# Editing a minibinder against an LprI-like protein

The target was the lysozyme inhibitor LprI-like N-terminal domain-containing protein from Gammaproteobacteria.

Target sequence: MKIRVALLLVLLLPFSSHAQEFVEKPINKFPTLADFSSVSEFENNINEYVQECLYNSGGGSLVRRCFVSYELWDRELNHYYQLLYKSSDESTKKLLIMSQRSWLKSRDDTIQFNSHLLDDKYNKQGTMYLAMRADEVNTIISPIIKNRALLLKMWFELKGNH

Starting binder: MTEEERERALEFLSQFDPEEVRRAAAGDREALFRLMEKVEEKAREEGLDPDSEEVVFFVQLILAAKHAAEARRR

Structure prediction before any mutation:
């Protein structure tokens, strides 16, 4: 099998003249983590959206909006934080707030450092590199958000089993 | 995308090393970056603006293939 043929088949599958016009999906319209039987299925759904969004981008500058993994994991993080907060007594809430504050500081510092490194890597001017930079930011940073969301979910579930 | 646009995209993409294209679409970040630099160089050699929607769209299609492959692996 020629590698060129395999790649081109993937790129061309949705090129039907009857393909539906792609419409950007608001974050609140995506299924939640709880709607899937696994984290992998949740993430497969995200990657399918990103692929479809990029495929229908037409080379436009708004393609950066395709990379929704960060925002979706942030939504899940905030959801489980609120569940855990609401289920906690005052002394537990205080400890949770302290933990969250420290994590937010670390997140912001990490994003800032990553931005510094990627600005150096993508120091060329031009639209063709905008999507590459956005994809790389999302690939590097989204796992940090994911891991915190899953930790908060685990903590909430731990409390629910008492 | 029209059939004519699809055929032109295929013809343009055929000018690059198929193994590097495969590695880029599989998520190899260095292969992706080097491929995009070669796409830029080739566009300039052919008198195309590298920032035109046509050239940028080729870059975005490689990223789309990467995400399609990632969906299948997860």
């Amino acid at each position: 099998m020629k590698i060129r043929v395999a790649l081109l088949l993937v790129l061309l599958l949705p090129f039907s003249s009857h393909a539906q016009e792609f419409v950007e999906k608001p974050i609140n319209k995506f299924p939640t983590l709880a709607d899937f039987s696994s984290v992998s299925e949740f993430e497969n759904n995200i990657n399918e959206y990103v692929q479809e969004c990029l495929y229908n981008s037409g080379g436009g500058s708004l393609v950066r909006r395709c990379f929704v993994s960060y925002e979706l994991w942030d939504r899940e993080l905030n959801h489980y934080y609120q569940l855990l907060y609401k289920s906690s007594d005052e002394s537990t809430k205080k400890l949770l707030i302290m933990s969250q504050r420290s994590w937010l500081k670390s997140r912001d510092d990490t994003i800032q450092f990553n931005s510094h490194l990627l600005d150096d890597k993508y120091n060329k001017q031009g639209t063709m590199y905008l999507a590459m930079r956005a994809d790389e930011v999302n690939t590097i940073i989204s796992p940090i958000i994911k891991n915190r969301a899953l930790l908060l979910k685990m903590w909430f579930e731990l409390k629910g089993n008492h | 995308m029209t059939e004519e646009e699809r055929e032109r995209a295929l013809e343009f993409l055929s000018q690059f090393d198929p193994e590097e294209v495969r590695r880029a679409a599989a998520g190899d970040r260095e292969a992706l970056f080097r491929l995009m630099e070669k796409v830029e160089e080739k566009a300039r050699e052919e008198g195309l603006d590298p920032d035109s929607e046509e050239v940028v769209f080729f870059v975005q299609l490689i990223l789309a293939a990467k995400h399609a492959a990632e969906a299948r692996r997860r």

All structures and outcomes were computed, so effects on binding are plausible predictions rather than measurements.

## 1. Phe33→Leu/Met36→Ala/Val56→Thr

In the starting binder, the first parent, Phe33 on helix 3 lay against target Lys121, Tyr122, Tyr129 and Met132. Binder Met36 also touched target Met132, while Val56 on helix 4 met target Gly59, Thr127 and Met128.

The design was superior by the score and became the parent. Leu33 and Ala36 both rested on target Tyr129 and Met132, and Thr56 kept only Met128. Smaller side chains may have let helix 3 settle against this hydrophobic patch, although no single edit could be credited.

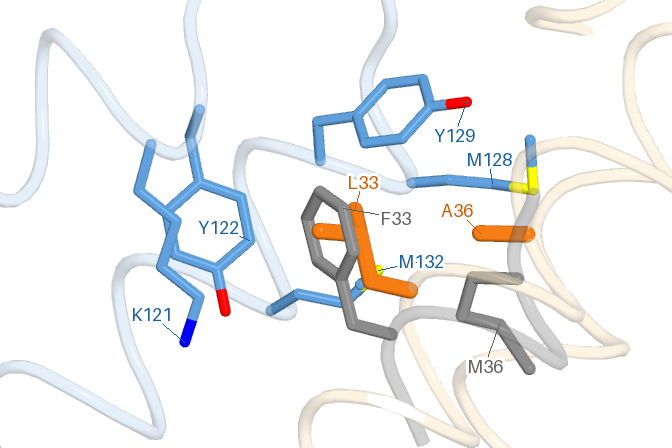
Phe33→Leu/Met36→Ala, with old side chains in gray, new ones in orange, and target Lys121, Tyr122, Met128, Tyr129 and Met132 in blue. The close-ups each come from a single predicted structure, whose polar contacts are dashed; the text goes by what most predictions agree on, which may be fewer bonds.

## 2. Val21→Ile/Ala36→Arg/Leu63→Ile

Val21 on binder helix 2 had no stable partner. Ala36 faced target Tyr129 and Met132, and Leu63 on helix 4 touched target Ala131 and Asp135.

By the score, this combination was far inferior. The binder could not be placed reliably, so no new contacts could be read. Arginine plausibly crowded a site suited to alanine, but the other edits could have contributed.

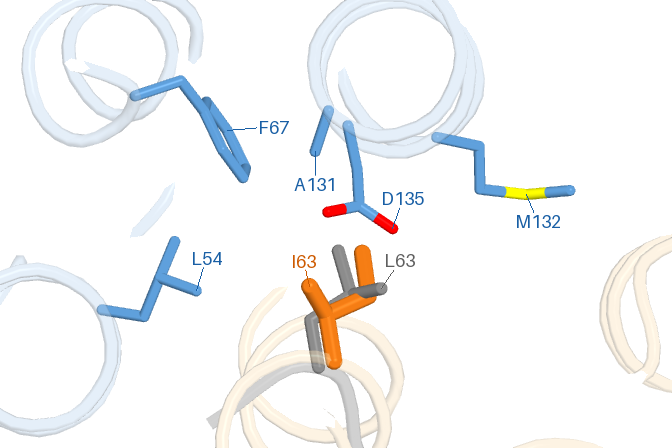
Leu63→Ile near target Leu54, Phe67, Ala131, Met132 and Asp135.

## 3. Phe57→Trp/Leu63→Trp

Two tryptophans entered helix 4, replacing Phe57, which leaned on target Tyr55, and Leu63, beside target Ala131 and Asp135.

The result was far inferior by the score. Binder Trp63 reached target Leu54, Val63, Phe67, Ala131 and Met132 and hydrogen-bonded to Asp135, but binder Trp57 found no lasting partner. The binder shifted, and its Leu33 and Ala36 lost some packing. The bulky rings may have gained local contacts at the expense of the overall fit.

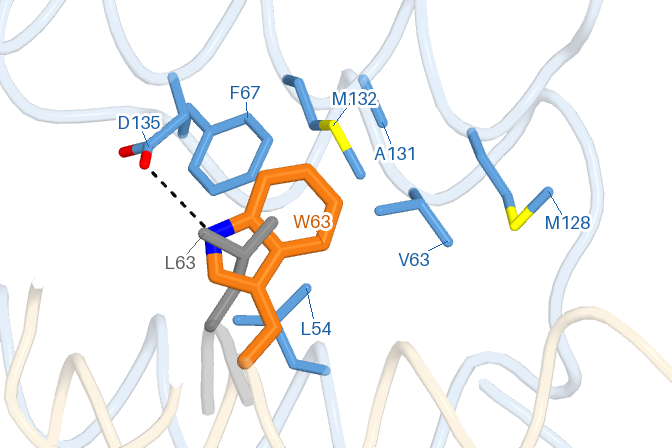
Leu63→Trp among target Leu54, Val63, Phe67, Ala131, Met132 and Asp135.

## 4. Arg6→Leu/Ala36→Lys

Arg6 on binder helix 1 made no persistent contact, whereas Ala36 sat against target Tyr129 and Met132.

This design proved far inferior by the score and gave no dependable binding arrangement. Both designs with a long, positive side chain at position 36 had now behaved this way, suggesting that the hydrophobic patch tolerated charge poorly. Neither isolated that edit, however.

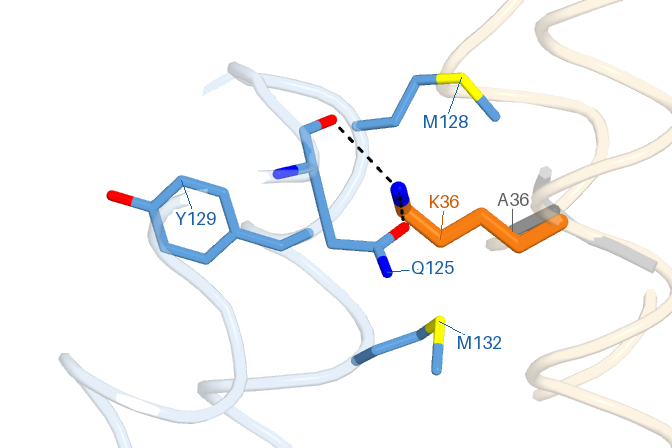
Ala36→Lys beside target Gln125, Met128, Tyr129 and Met132.

## 5. Leu13→Ala/Ala64→His

Leu13 on binder helix 1 lacked a regular target contact. Ala64 on helix 4 touched target Gln51 and Tyr55.

The pair was inferior by the score. His64 met the same two residues, and Ala13 remained unengaged. Binder Arg29 traded its salt bridge to target Asp135 for one to Glu136. The polar imidazole may have suited the site poorly, or removing leucine may have loosened the binder's own packing.

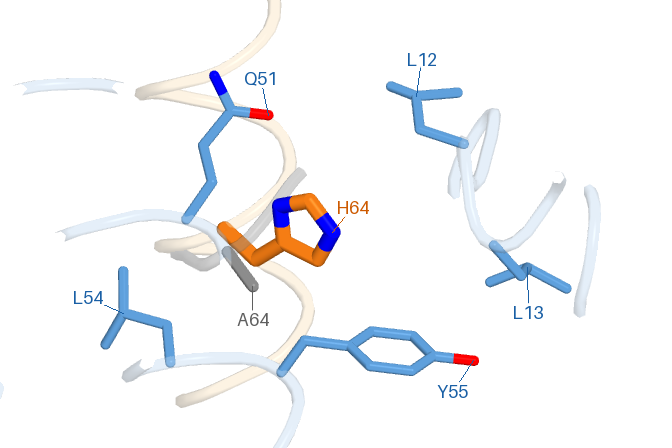
Ala64→His near target Gln51, Leu54 and Tyr55.

## 6. Ala64→Ile

Here only Ala64 changed, at its contact with target Gln51 and Tyr55.

Isoleucine was superior by the score and was carried forward. It kept both neighbors and added target Leu54. Elsewhere, binder Arg6 gained a hydrogen bond to the backbone of target Tyr55, although binder Leu61 lost its packing on that residue. A branched, nonpolar side chain probably covered this face of the target helix more fully than a methyl group could.

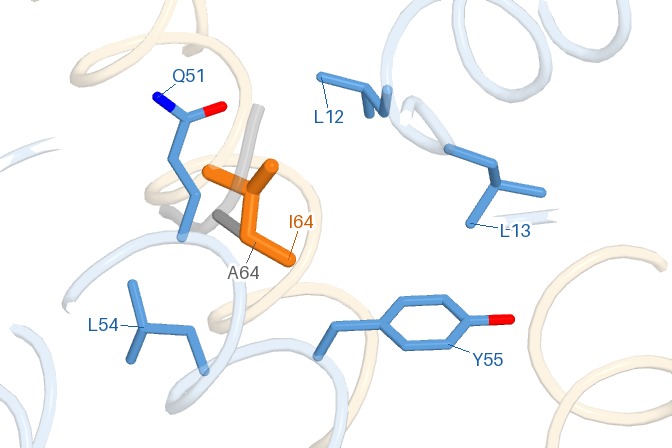
Ala64→Ile near target Gln51, Leu54 and Tyr55.

## 7. Glu40→Gln/His67→Arg

Glu40 on helix 3 touched target Met128 and hydrogen-bonded to Tyr129. His67 on helix 4 lay against target Val50, with a hydrogen bond to Asp135 and another, through its backbone, to Asn47.

Superior by the score, this design became the parent. The binder shifted, and Gln40 kept the earlier contacts while adding packing on target Tyr129 and a hydrogen bond to the Gln125 backbone. Binder Arg67 lay along target Val50 and Phe67 and formed a salt bridge with Asp135. Either edit could have helped: an amide can donate a hydrogen bond where a carboxylate cannot, and arginine combines a nonpolar stem with a charged tip.

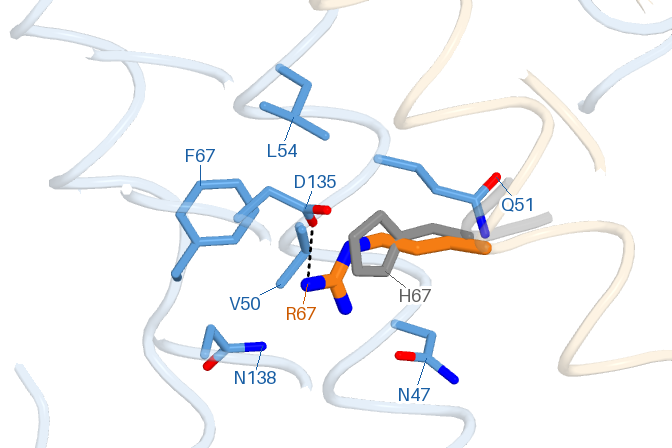
His67→Arg among target Asn47, Val50, Phe67 and Asp135.

## 8. Gln60→Lys

Gln60 on helix 4 hydrogen-bonded to the backbones of target Leu54 and Ser57 and nestled against Leu54 and Val63.

Lysine was far inferior by the score. It bonded to the backbones of target Ser57 and Gly58 and kept Val63, but left Leu54. The binder moved, losing the hydrogen bond from its Gln40 to target Tyr129. A neutral amide apparently matched this stretch of backbone better than a longer, charged side chain.

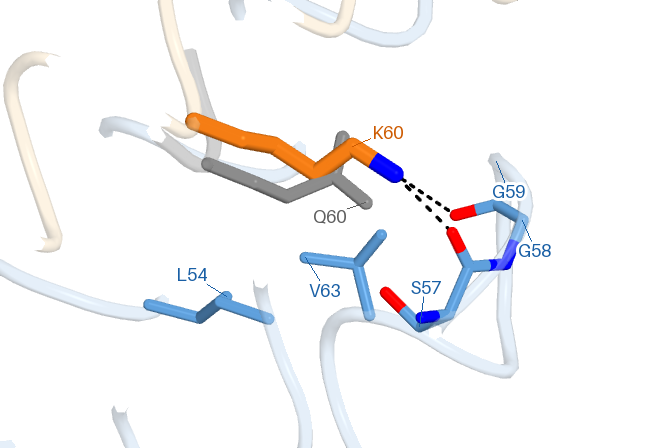
Gln60→Lys beside target Leu54, Ser57, Gly58, Gly59 and Val63.

## 9. Glu53→Asp/Val55→Leu

Near the start of helix 4, Glu53 rested on target Gly58, and Val55 only grazed target Met128.

The score placed this design as far inferior. Asp53 met target Gly59 and Gly60 and hydrogen-bonded to Thr127, while Leu55 engaged target Met128. Yet the binder shifted, and its Arg6 lost hydrogen bonds to target Tyr55 and Asn56. The local gains may have required a poorer orientation overall.

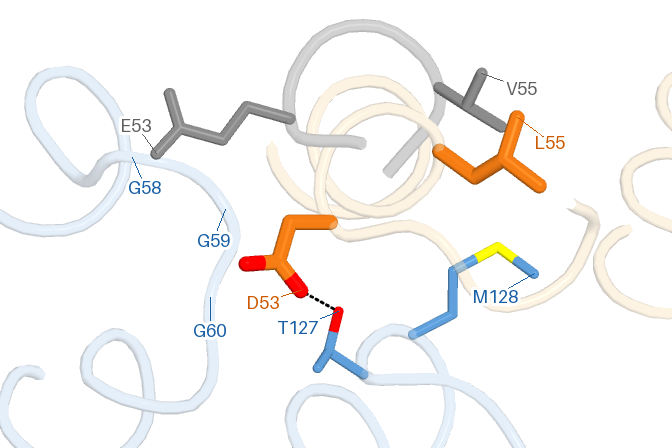
Glu53→Asp/Val55→Leu near target Gly58, Gly59, Gly60, Thr127 and Met128.

## 10. Glu30→Leu

Glu30 on helix 3 formed a salt bridge with target Lys121.

With leucine there, the design was far inferior by the score. Leu30 had no consistent partner, the binder moved, and its Arg29 also lost contact with target Lys121. The charge pair probably helped hold this edge of the interface in place.

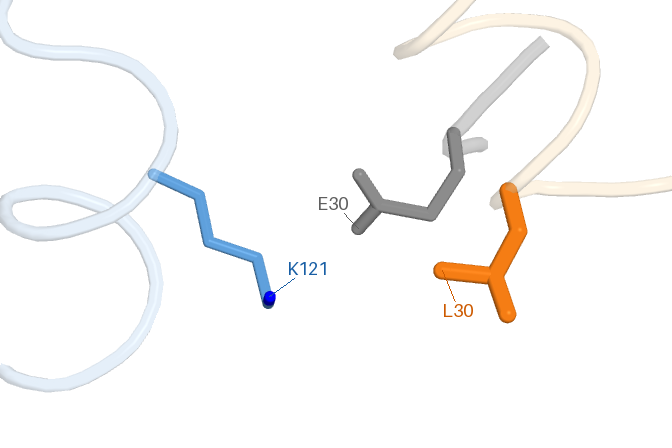
Glu30→Leu beside target Lys121.

## 11. Glu30→Asp/Gln60→Lys

This design shortened Glu30, the partner of target Lys121, and replaced Gln60, which engaged target Leu54, Ser57 and Val63.

It was far inferior by the score. Asp30 made no salt bridge, and although Lys60 hydrogen-bonded to target Leu54, Ser57 and Gly58, binder Gln40 again lost its bond to target Tyr129. Given design 8, lysine alone could have accounted for the decline.

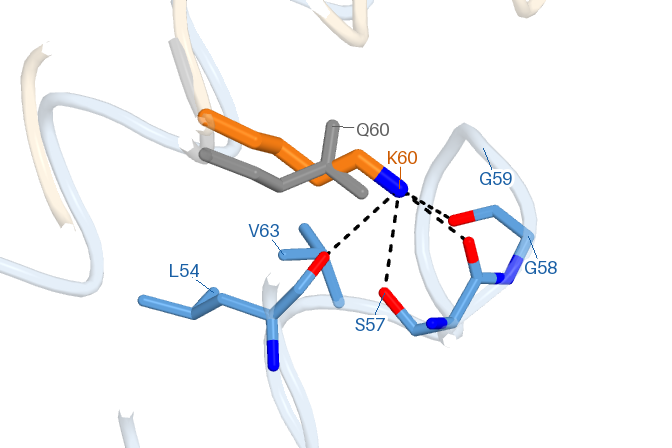
Gln60→Lys with target Leu54, Ser57, Gly58, Gly59 and Val63.

## 12. Arg29→Tyr/Leu33→Tyr

On helix 3, Arg29 touched target Lys121 and formed a salt bridge with Glu136. Binder Leu33 lay against target Lys121, Tyr122 and Tyr129.

The two tyrosines gave a design inferior by the score. Tyr29 hydrogen-bonded to target Asp135 and Thr139, while Tyr33 added target Lys124, Met132 and a bond to the Lys121 backbone. The broader contacts did not explain the result, though the lost salt bridge or renewed bulk at position 33 may have mattered.

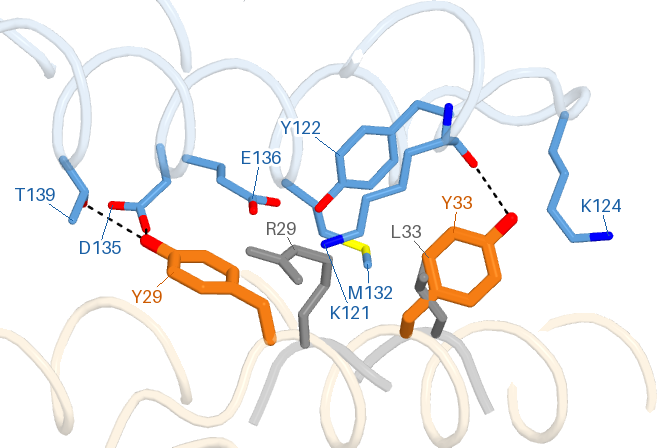
Arg29→Tyr/Leu33→Tyr among target Lys121, Tyr122, Lys124, Met132, Asp135, Glu136 and Thr139.

## 13. Glu30→Asp

Glu30, paired with target Lys121, was now shortened on its own.

The design was comparable by the score, and the parent was retained. Asp30 preserved the salt bridge. Together with the leucine result, this suggested that charge mattered more than length here, and it pointed to Lys60 as the main liability in design 11.

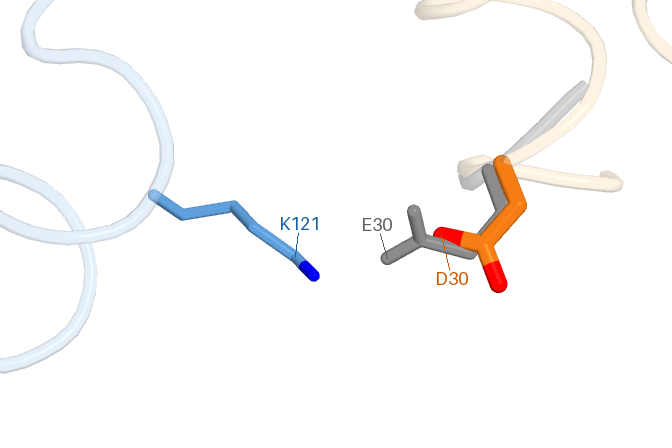
Glu30→Asp beside target Lys121.

## 14. Val55→Leu/Gln60→Lys

Binder Val55 lay just within reach of target Met128, and Gln60 held the backbones of target Leu54 and Ser57.

Together, the edits were far inferior by the score. Leu55 pressed against target Met128, and Lys60 bonded to target Ser57 and Gly58, but the binder shifted. As in every design containing Lys60, binder Arg6 and Gln40 lost their respective bonds to target Asn56 and Tyr129. Lysine was the likely cause, though the share due to Leu55 remained unresolved.

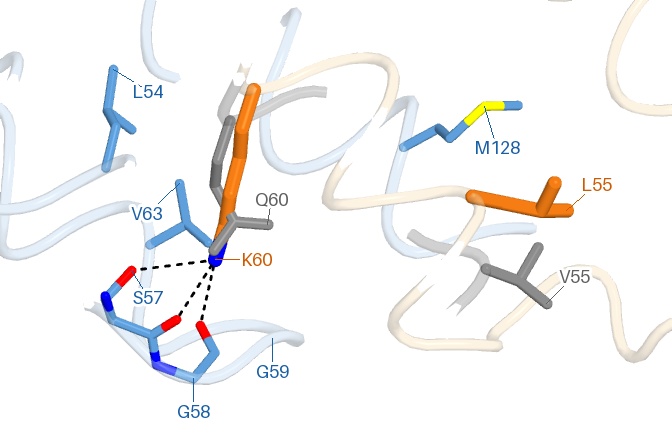
Val55→Leu/Gln60→Lys near target Leu54, Ser57, Gly58, Val63 and Met128.

## 15. Val21→Ile

Val21 on helix 2, without a stable target contact, was enlarged by one carbon.

By the score, the design was level with the parent, and the edit was not kept. Ile21 reached target Val5 and Leu9. Extra hydrophobic contact near the target's N terminus seemingly added little to predicted binding.

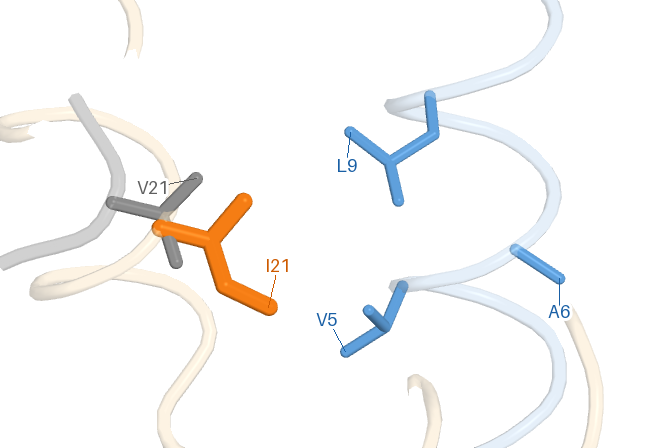
Val21→Ile near target Val5, Ala6 and Leu9.

## 16. Phe58→Leu

The ring of Phe58 on helix 4 rested against target Met128.

Leucine proved inferior by the score. It made no sustained target contact, and the binder shifted. The smaller side chain probably lacked the reach and flat surface that let phenylalanine pack against methionine.

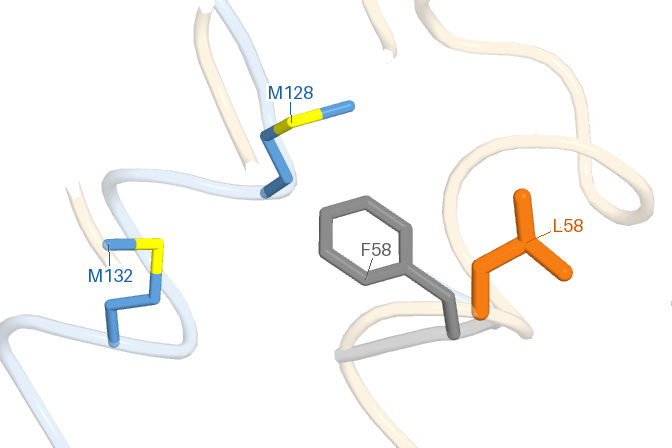
Phe58→Leu beside target Met128 and Met132.

## The final design and what the target favored

Design 7 was the best overall and far superior to the start by the score. It carried Phe33→Leu/Met36→Ala/Glu40→Gln/Val56→Thr/Ala64→Ile/His67→Arg, and its interface was predicted with confidence.

Final binder: MTEEERERALEFLSQFDPEEVRRAAAGDREALLRLAEKVQEKAREEGLDPDSEEVTFFVQLILIAKRAAEARRR

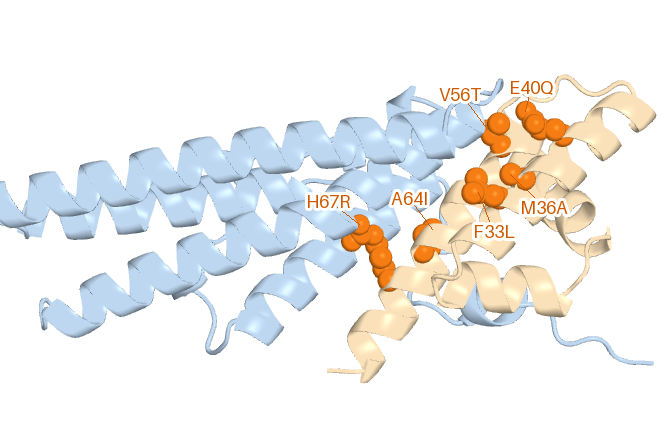
The whole final complex, with the target in pale blue, the binder in pale orange and side chains that differ from the start as orange spheres.

The predictions favored an interface carried by binder helices 3 and 4. Against target Met128, Tyr129 and Met132, they favored modest side chains, as in Leu33, Ala36, Thr56 and Val59, alongside the aromatic Phe58. Against target Gln51, Leu54 and Tyr55, they favored the branched, nonpolar Ile64, the only gain traced to a single edit.

Around this packing, the predictions favored neutral amides at binder positions 40 and 60, bonded to the target backbone. They also favored complementary charges: an acid at position 30 for target Lys121, Arg29 for target Glu136, and Lys66 and Arg67 for target Asp135.

The predictions most clearly disfavored lysine at binder position 60 and leucine at 30 or 58. On the weaker evidence of combined edits, they disfavored long, positive side chains at 36, tryptophans at 57 and 63, tyrosines at 29 and 33, and leucine at 55. Added contacts alone did not ensure better predicted binding, especially when established ones were lost.